# A minibinder against a PPOX class probable F420-dependent enzyme

The binder covered a mixed surface on this Solirubrobacter pauli enzyme: an acidic stretch of helix, a short strand with its adjoining loop, and a second helical region rich in alanine.

Target sequence: MPIVQRLSELPAWGAELLETAPVAHLALLDEGGHPRVQPVTFALLADTLVTAIDAKPKQATPARIKRLQQDPRATLTVDRYADDWTRLAWVQVLATATVGELGDAARTALQAKYPQYATTPLTGPLITLSPLRVLCWRASG

Starting design, 85 residues in three helices: GALLGLSDEELKKAGRRFIQRLFRKTAAEKLVSSLGKFLDYVLNGGKTPFDQSEVKPDLDDPAQREAYEMYLAFAADFEAWRAAQ

Folding the sequences together gives this model.
């Protein structure tokens, strides 16, 4: 099972899985240290992964922002499931997460991956995952 | 020619995949944003004008140079596809 430290070091099939997977699962630690996992949309941007929070103006701070303010550790996973288990694969990205404004580059990357953002608002703020360690595995080797 | 023979839907899929591969190389705001406009041009089948001068890499940055070379190659393939329509 390959372990790398940068997204650019992934084997081609692992990079392709990150490019094509429509959903990732993002794990954060809550206030009590319990893991919380939620499905997210995401995109590659250089050696980072970006995902947007749809925060409404004048509403309470989203839970994911509060969790990252307390503990910036985050894990993102993507997978491919098929009933033919020789085609199984996954990628796991252990990262440090930061919260910031949704800039033009991240907006463009998400809009390129998801046509749905042509009609669905994409407001932010942005979570940026900076990889510390990346694991990948596939059944076919 | 790598795009010749693609349907409109296959071309759109190829364009989105190409741009995602390109964004693995750089996060430079101006280059990424202008290539987003290039993607819009590709997704519209080239039916609206695209200003090629808006794509302005910093060629002293190796990652931006590589991304720009990828862009030039894909843009040429897209124009060949468009001409064959």
């Amino acid at each position: 099972m390959p372990i790398v430290q940068r997204l650019s070091e992934l084997p081609a099939w692992g990079a392709e899985l990150l490019e094509t997977a429509p959903v990732a699962h993002l794990a954060l630690l809550d206030e009590g240290g319990h893991p919380r996992v939620q499905p997210v949309t995401f995109a590659l941007l250089a050696d980072t992964l970006v995902t947007a929070i749809d925060a409404k103006p004048k509403q309470a701070t989203p839970a994911r922002i509060k969790r990252l303010q307390q503990d910036p550790r985050a894990t993102l996973t993507v997978d491919r499931y098929a009933d033919d288990w020789t085609r199984l694969a996954w990628v796991q990205v252990l990262a440090t997460a930061t919260v910031g404004e949704l800039g033009d580059a991240a907006r463009t990357a998400l809009q390129a991956k998801y046509p749905q953002y042509a009609t669905t608002p994409l407001t932010g703020p942005l979570i940026t995952l900076s990889p510390l360690r990346v694991l990948c595995w596939r059944a076919s080797g | 020619g790598a795009l010749l023979g693609l349907s409109d839907e296959e071309l759109k899929k190829a364009g989105r995949r190409f741009i995602q591969r390109l964004f693995r190389k750089t996060a430079a705001e101006k280059l990424v944003s202008s290539l987003g406009k290039f993607l819009d041009y590709v997704l519209n089948g080239g039916k609206t004008p695209f200003d090629q001068s808006e794509v302005k890499p910093d060629l002293d940055d190796p990652a931006q140079r590589e991304a720009y070379e990828m862009y030039l190659a894909f843009a040429a393939d897209f124009e060949a596809w468009r001409a064959a329509q």

Every structure and binding effect described here was a computational prediction rather than a measurement. Each round tested substitutions in the reference, the best design up to that point.

## Round 1: V32I

V32I appeared to impair predicted binding severely. Val32, in the binder's second helix, had rested against target Ala105 and Thr108; the variant could not be placed with confidence. This spot may have lacked room for an extra methyl group.

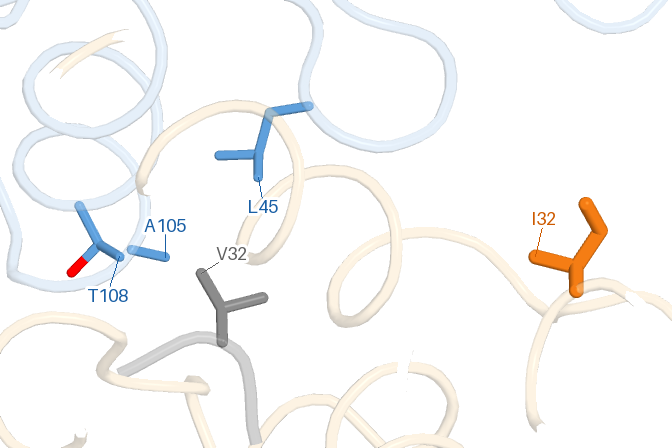
V32I overlaid on the earlier pose near target Leu45, Ala105 and Thr108, with the old side chain gray, the new orange and target residues blue. Dashes in these pictures mark polar contacts in a single prediction; the description keeps to bonds found in a majority of the models.

## Round 2: A27I

The A27I variant looked like a worse binder than the reference in the prediction. Binder loop residue Ala27 had nestled against target Leu45. Isoleucine left the pose uncertain, perhaps because its branched side chain crowded the strand.

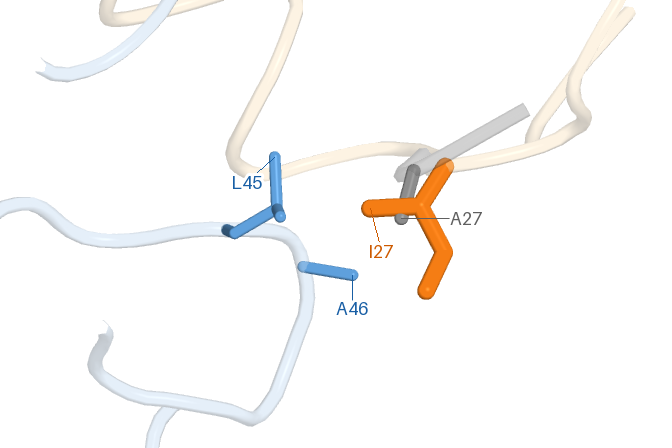
A27I beside target Leu45 and Ala46.

## Round 3: Q20Y/E29H/S33Y

Introduced into the reference, Q20Y/E29H/S33Y produced a large loss in predicted binding. Binder Gln20 had leaned on target Lys113, Glu29 had hydrogen-bonded to the backbone of target Asp104 and Ala105, and Ser33 had grazed the surface. No reliable complex emerged, and blame could not be apportioned among the new rings.

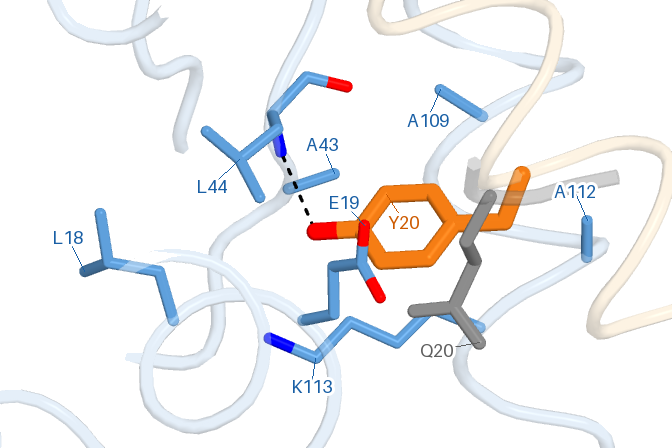
Q20Y among target residues including Glu19, Leu44, Ala112 and Lys113.

## Round 4: T26S/G36D/L39I

T26S/G36D/L39I appeared to weaken modelled binding greatly. Binder Thr26 had brushed target Leu45 and Ala46, Gly36 had skimmed target Thr108, and Leu39 had packed against target Ala112. The variant's placement was uncertain; added bulk and charge at 36 or altered branching at 39 were possible causes.

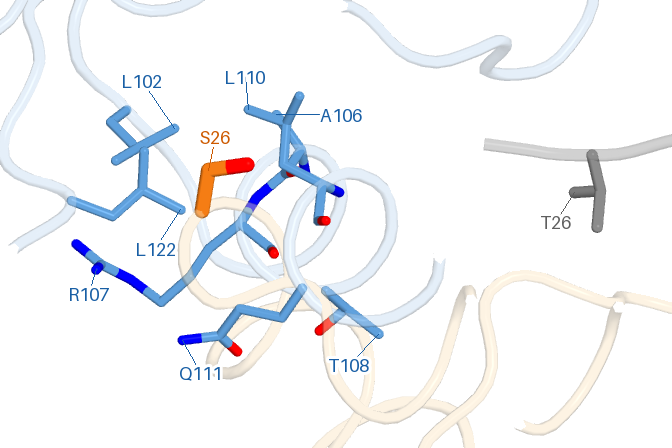
T26S overlaid on the earlier pose, with target residues including Arg107, Thr108 and Gln111.

## Round 5: R16Y

The R16Y variant looked like a far worse binder than the reference in the model. Arg16, in the binder's first helix, had hydrogen-bonded to the backbone of target Gln111 and Ala112 and lain against Pro115. Tyrosine gave no dependable pose. Arginine's guanidinium suits exposed carbonyls near a helix end, an arrangement tyrosine probably could not reproduce.

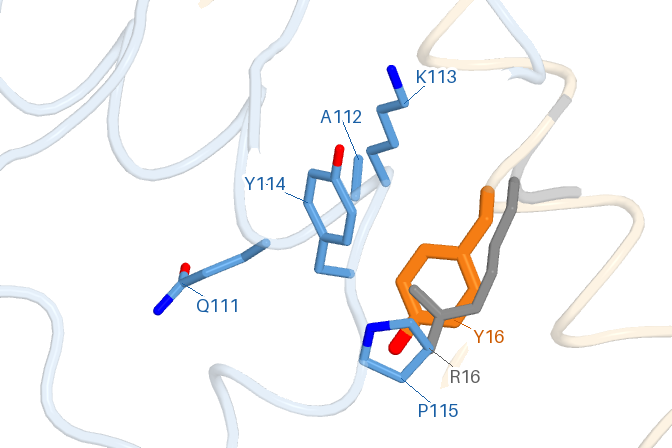
R16Y near target Gln111, Ala112 and Pro115.

## Round 6: V32R/Y71F/L72V

V32R/Y71F/L72V produced a steep loss in computed binding, with no trustworthy pose. Binder Tyr71 and Leu72, in the third helix, had made no lasting target contact. Arginine at 32 was the natural suspect, since even isoleucine had fared badly against target Ala105 and Thr108, but it was not tested alone.

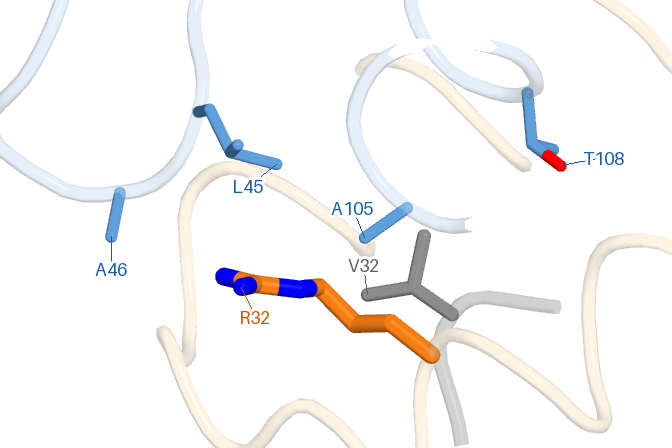
V32R near target Leu45, Ala46, Ala105 and Thr108.

## Round 7: G15A

G15A appeared to improve predicted binding, and the variant became the reference. Neither residue at binder position 15 touched the target persistently, so contacts did not explain the gain. Alanine favors helices more than glycine does and may have steadied the helix carrying Arg16.

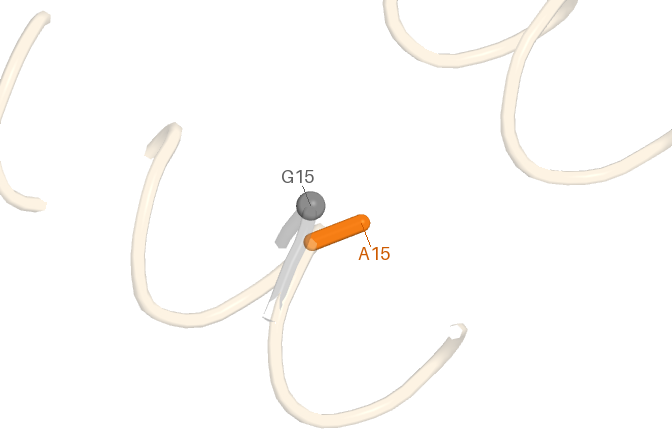
G15A, with no target residue close enough to draw.

## Round 8: R21A/L22V/R82K

The R21A/L22V/R82K variant looked like a worse binder than the reference by prediction. Binder position 21 only grazed target Glu19 before and after, while positions 22 and 82 had no sustained contact. The interface offered no explanation.

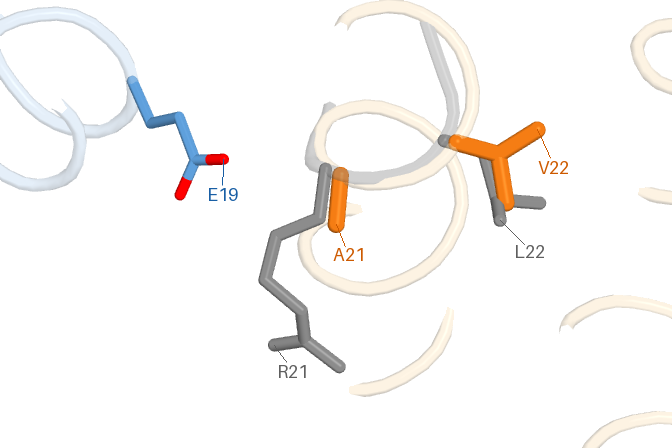
R21A and L22V, with target Glu19.

## Round 9: I19F/R21A/A28D

Introduced into the reference, I19F/R21A/A28D produced a gain in modelled binding, and all three were kept. Binder position 19 lost its faint touch on target Ala112, position 21 still brushed target Glu19, and loop position 28 remained out of contact. Binder Val32, however, now also packed against target Leu45. The helices may have settled differently, though no single substitution could be credited.

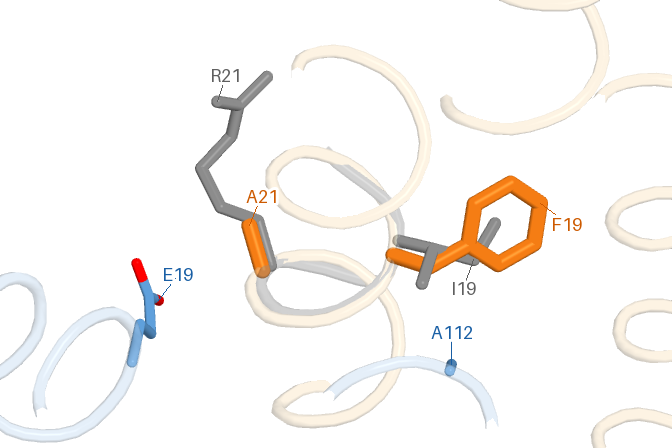
R21A and I19F, with target Glu19 and Ala112.

## Round 10: R16I/R24I/A27I

R16I/R24I/A27I appeared to impair computed binding heavily, leaving the pose unresolved. Binder Arg24 had formed a salt bridge with target Glu19 and lain along Leu44. Isoleucine could supply neither that charge pairing nor Arg16's backbone hydrogen bonds, and A27I had already been unfavorable alone.

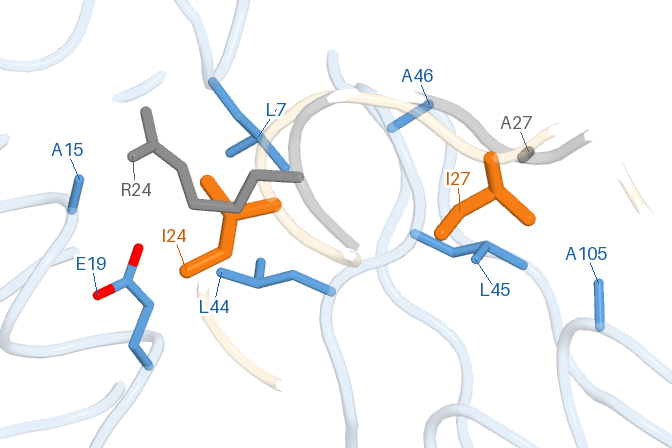
R24I and A27I overlaid on the earlier pose, near target Glu19, Leu44 and Leu45.

## Round 11: F23D

The F23D variant looked like a much worse binder than the reference in the calculation. Phe23, in the binder's first helix, had covered target Thr108 and Ala109 while its backbone hydrogen-bonded to that of Ala46. Aspartate yielded no credible pose, plausibly because it put a short, charged group where a broad nonpolar ring had fitted.

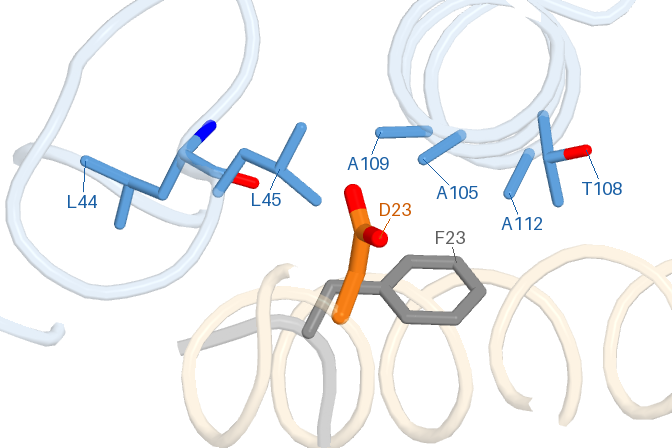
F23D overlaid on the earlier pose, near target Thr108, Ala109 and Ala112.

## Round 12: R16F/T26W/S33H

R16F/T26W/S33H produced a large loss in expected binding, and the variant could not be reliably positioned. Phenylalanine removed the groups through which binder Arg16 had bonded to the target backbone. Rings at binder positions 26 and 33, formerly marginal contacts, may have added crowding.

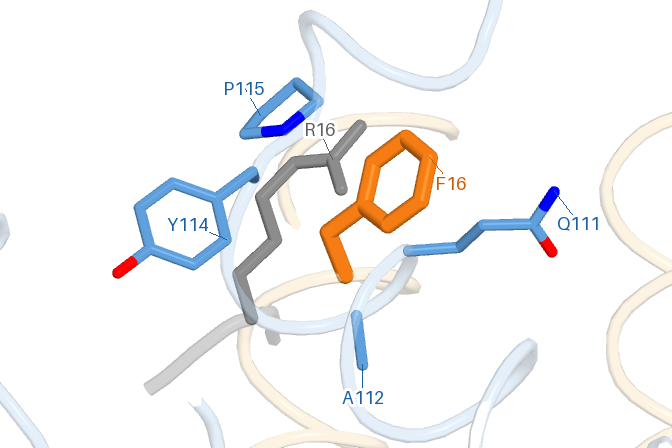
R16F near target Gln111, Ala112, Tyr114 and Pro115.

## Round 13: A21R/E29D/S33R

A21R/E29D/S33R appeared to impair predicted binding, despite new contacts. Binder Arg21 packed against target Glu19, and Arg33 formed a salt bridge with target Asp104. Binder Asp29 lay against Asp104 and kept the hydrogen bond to Ala105's backbone, but lost the one to Asp104's. Binder Val32 also left target Leu45. These losses may have outweighed an exposed charge pair.

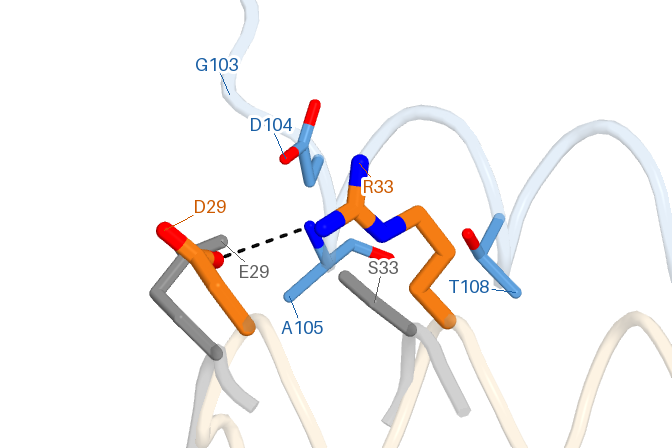
E29D and S33R near target Asp104, Ala105 and Thr108.

## Round 14: F23L

The F23L variant looked like a far worse binder than the reference in the model. Binder Leu23 retained the backbone bond to target Ala46 and the packing on Ala109, but lost Thr108. Binder Phe19 now reached target Thr108 and Ala112, while Val32 parted from target Leu45. Together with F23D, this suggested that the site needed the ring's size and shape as well as its nonpolar character.

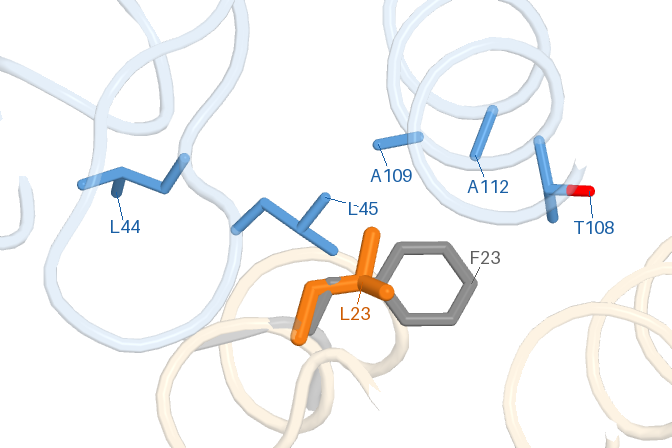
F23L near target Leu45, Thr108, Ala109 and Ala112.

## Round 15: L22V/L35F/A73R

Introduced into the reference, L22V/L35F/A73R produced a gain in predicted binding and was carried forward. None of these binder positions, one in each helix, held a steady target contact before or after. Altered packing within the binder was a possible cause. L22V had also been in the less favorable variant of round 8, so its own effect remained unknown.

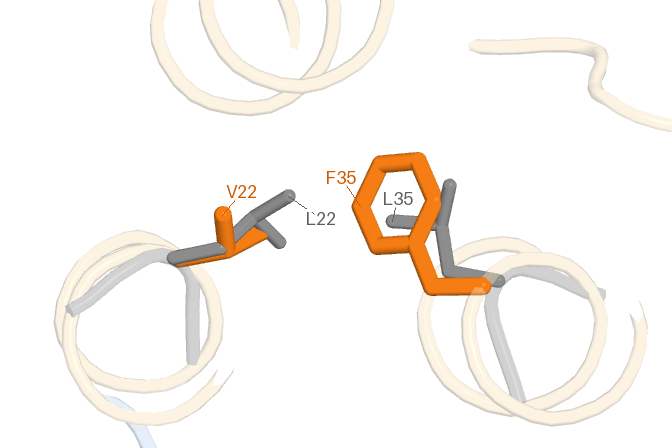
L22V and L35F, with no target residue close enough to draw.

## Round 16: R16D/R17H/E29R

R16D/R17H/E29R appeared to impair modelled binding severely, and no convincing complex formed. Binder Arg17 had paired with target Glu16 and Glu19 and rested on Thr20; shorter, mostly neutral histidine was a poor substitute in principle. The charge reversals at binder positions 16 and 29 also threatened their hydrogen bonds to the target backbone.

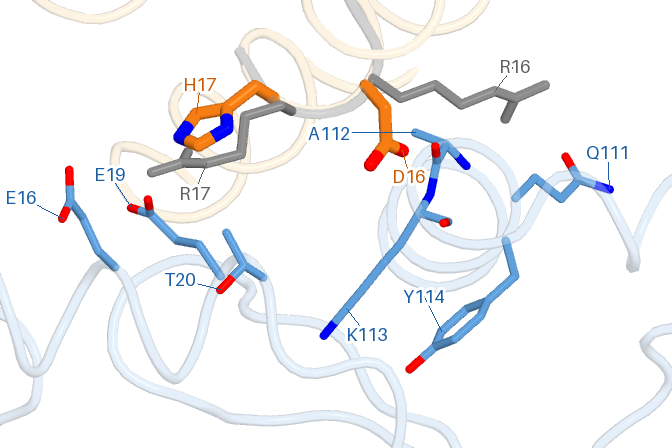
R16D and R17H overlaid on the earlier pose, near target Glu16, Glu19, Gln111 and Ala112.

## The resulting design

The best design came from round 15 and carried G15A/I19F/R21A/L22V/A28D/L35F/A73R. It was predicted to bind far better than the start, with a confidently modelled interface.

Final sequence: GALLGLSDEELKKAARRFFQAVFRKTADEKLVSSFGKFLDYVLNGGKTPFDQSEVKPDLDDPAQREAYEMYLRFAADFEAWRAAQ

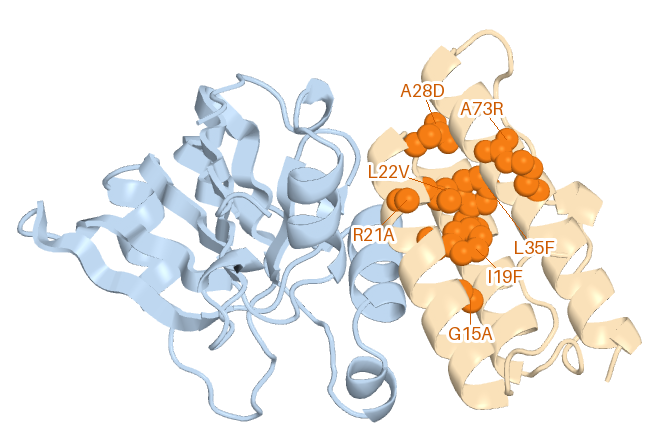
The final complex, with the target pale blue, the binder pale orange and side chains differing from the start as orange spheres.

## What the target wanted

The predictions favored phenylalanine at binder position 23, spanning target Thr108, Ala109 and Ala112, and arginine at 16, bonding to the backbone of target Gln111 and Ala112. They favored compact nonpolar residues nearby: Ala27 against target Leu45, and Val32 against target Leu45, Ala105 and Thr108.

Other binder contacts were changed only in combination, so their support was weaker. Arg17 and Arg24 complemented the target's glutamates, Gln20 lay against target Glu19 and Lys113, Leu39 covered target Ala112, and Glu29 reached the backbone of target Asp104 and Ala105 despite the nearby like charge.

The predictions disfavored enlarging binder positions 27 or 32, shrinking 23, or replacing Arg16. Every predicted gain left the main contact residues intact and changed positions with little or no target contact, although such changes did not always help.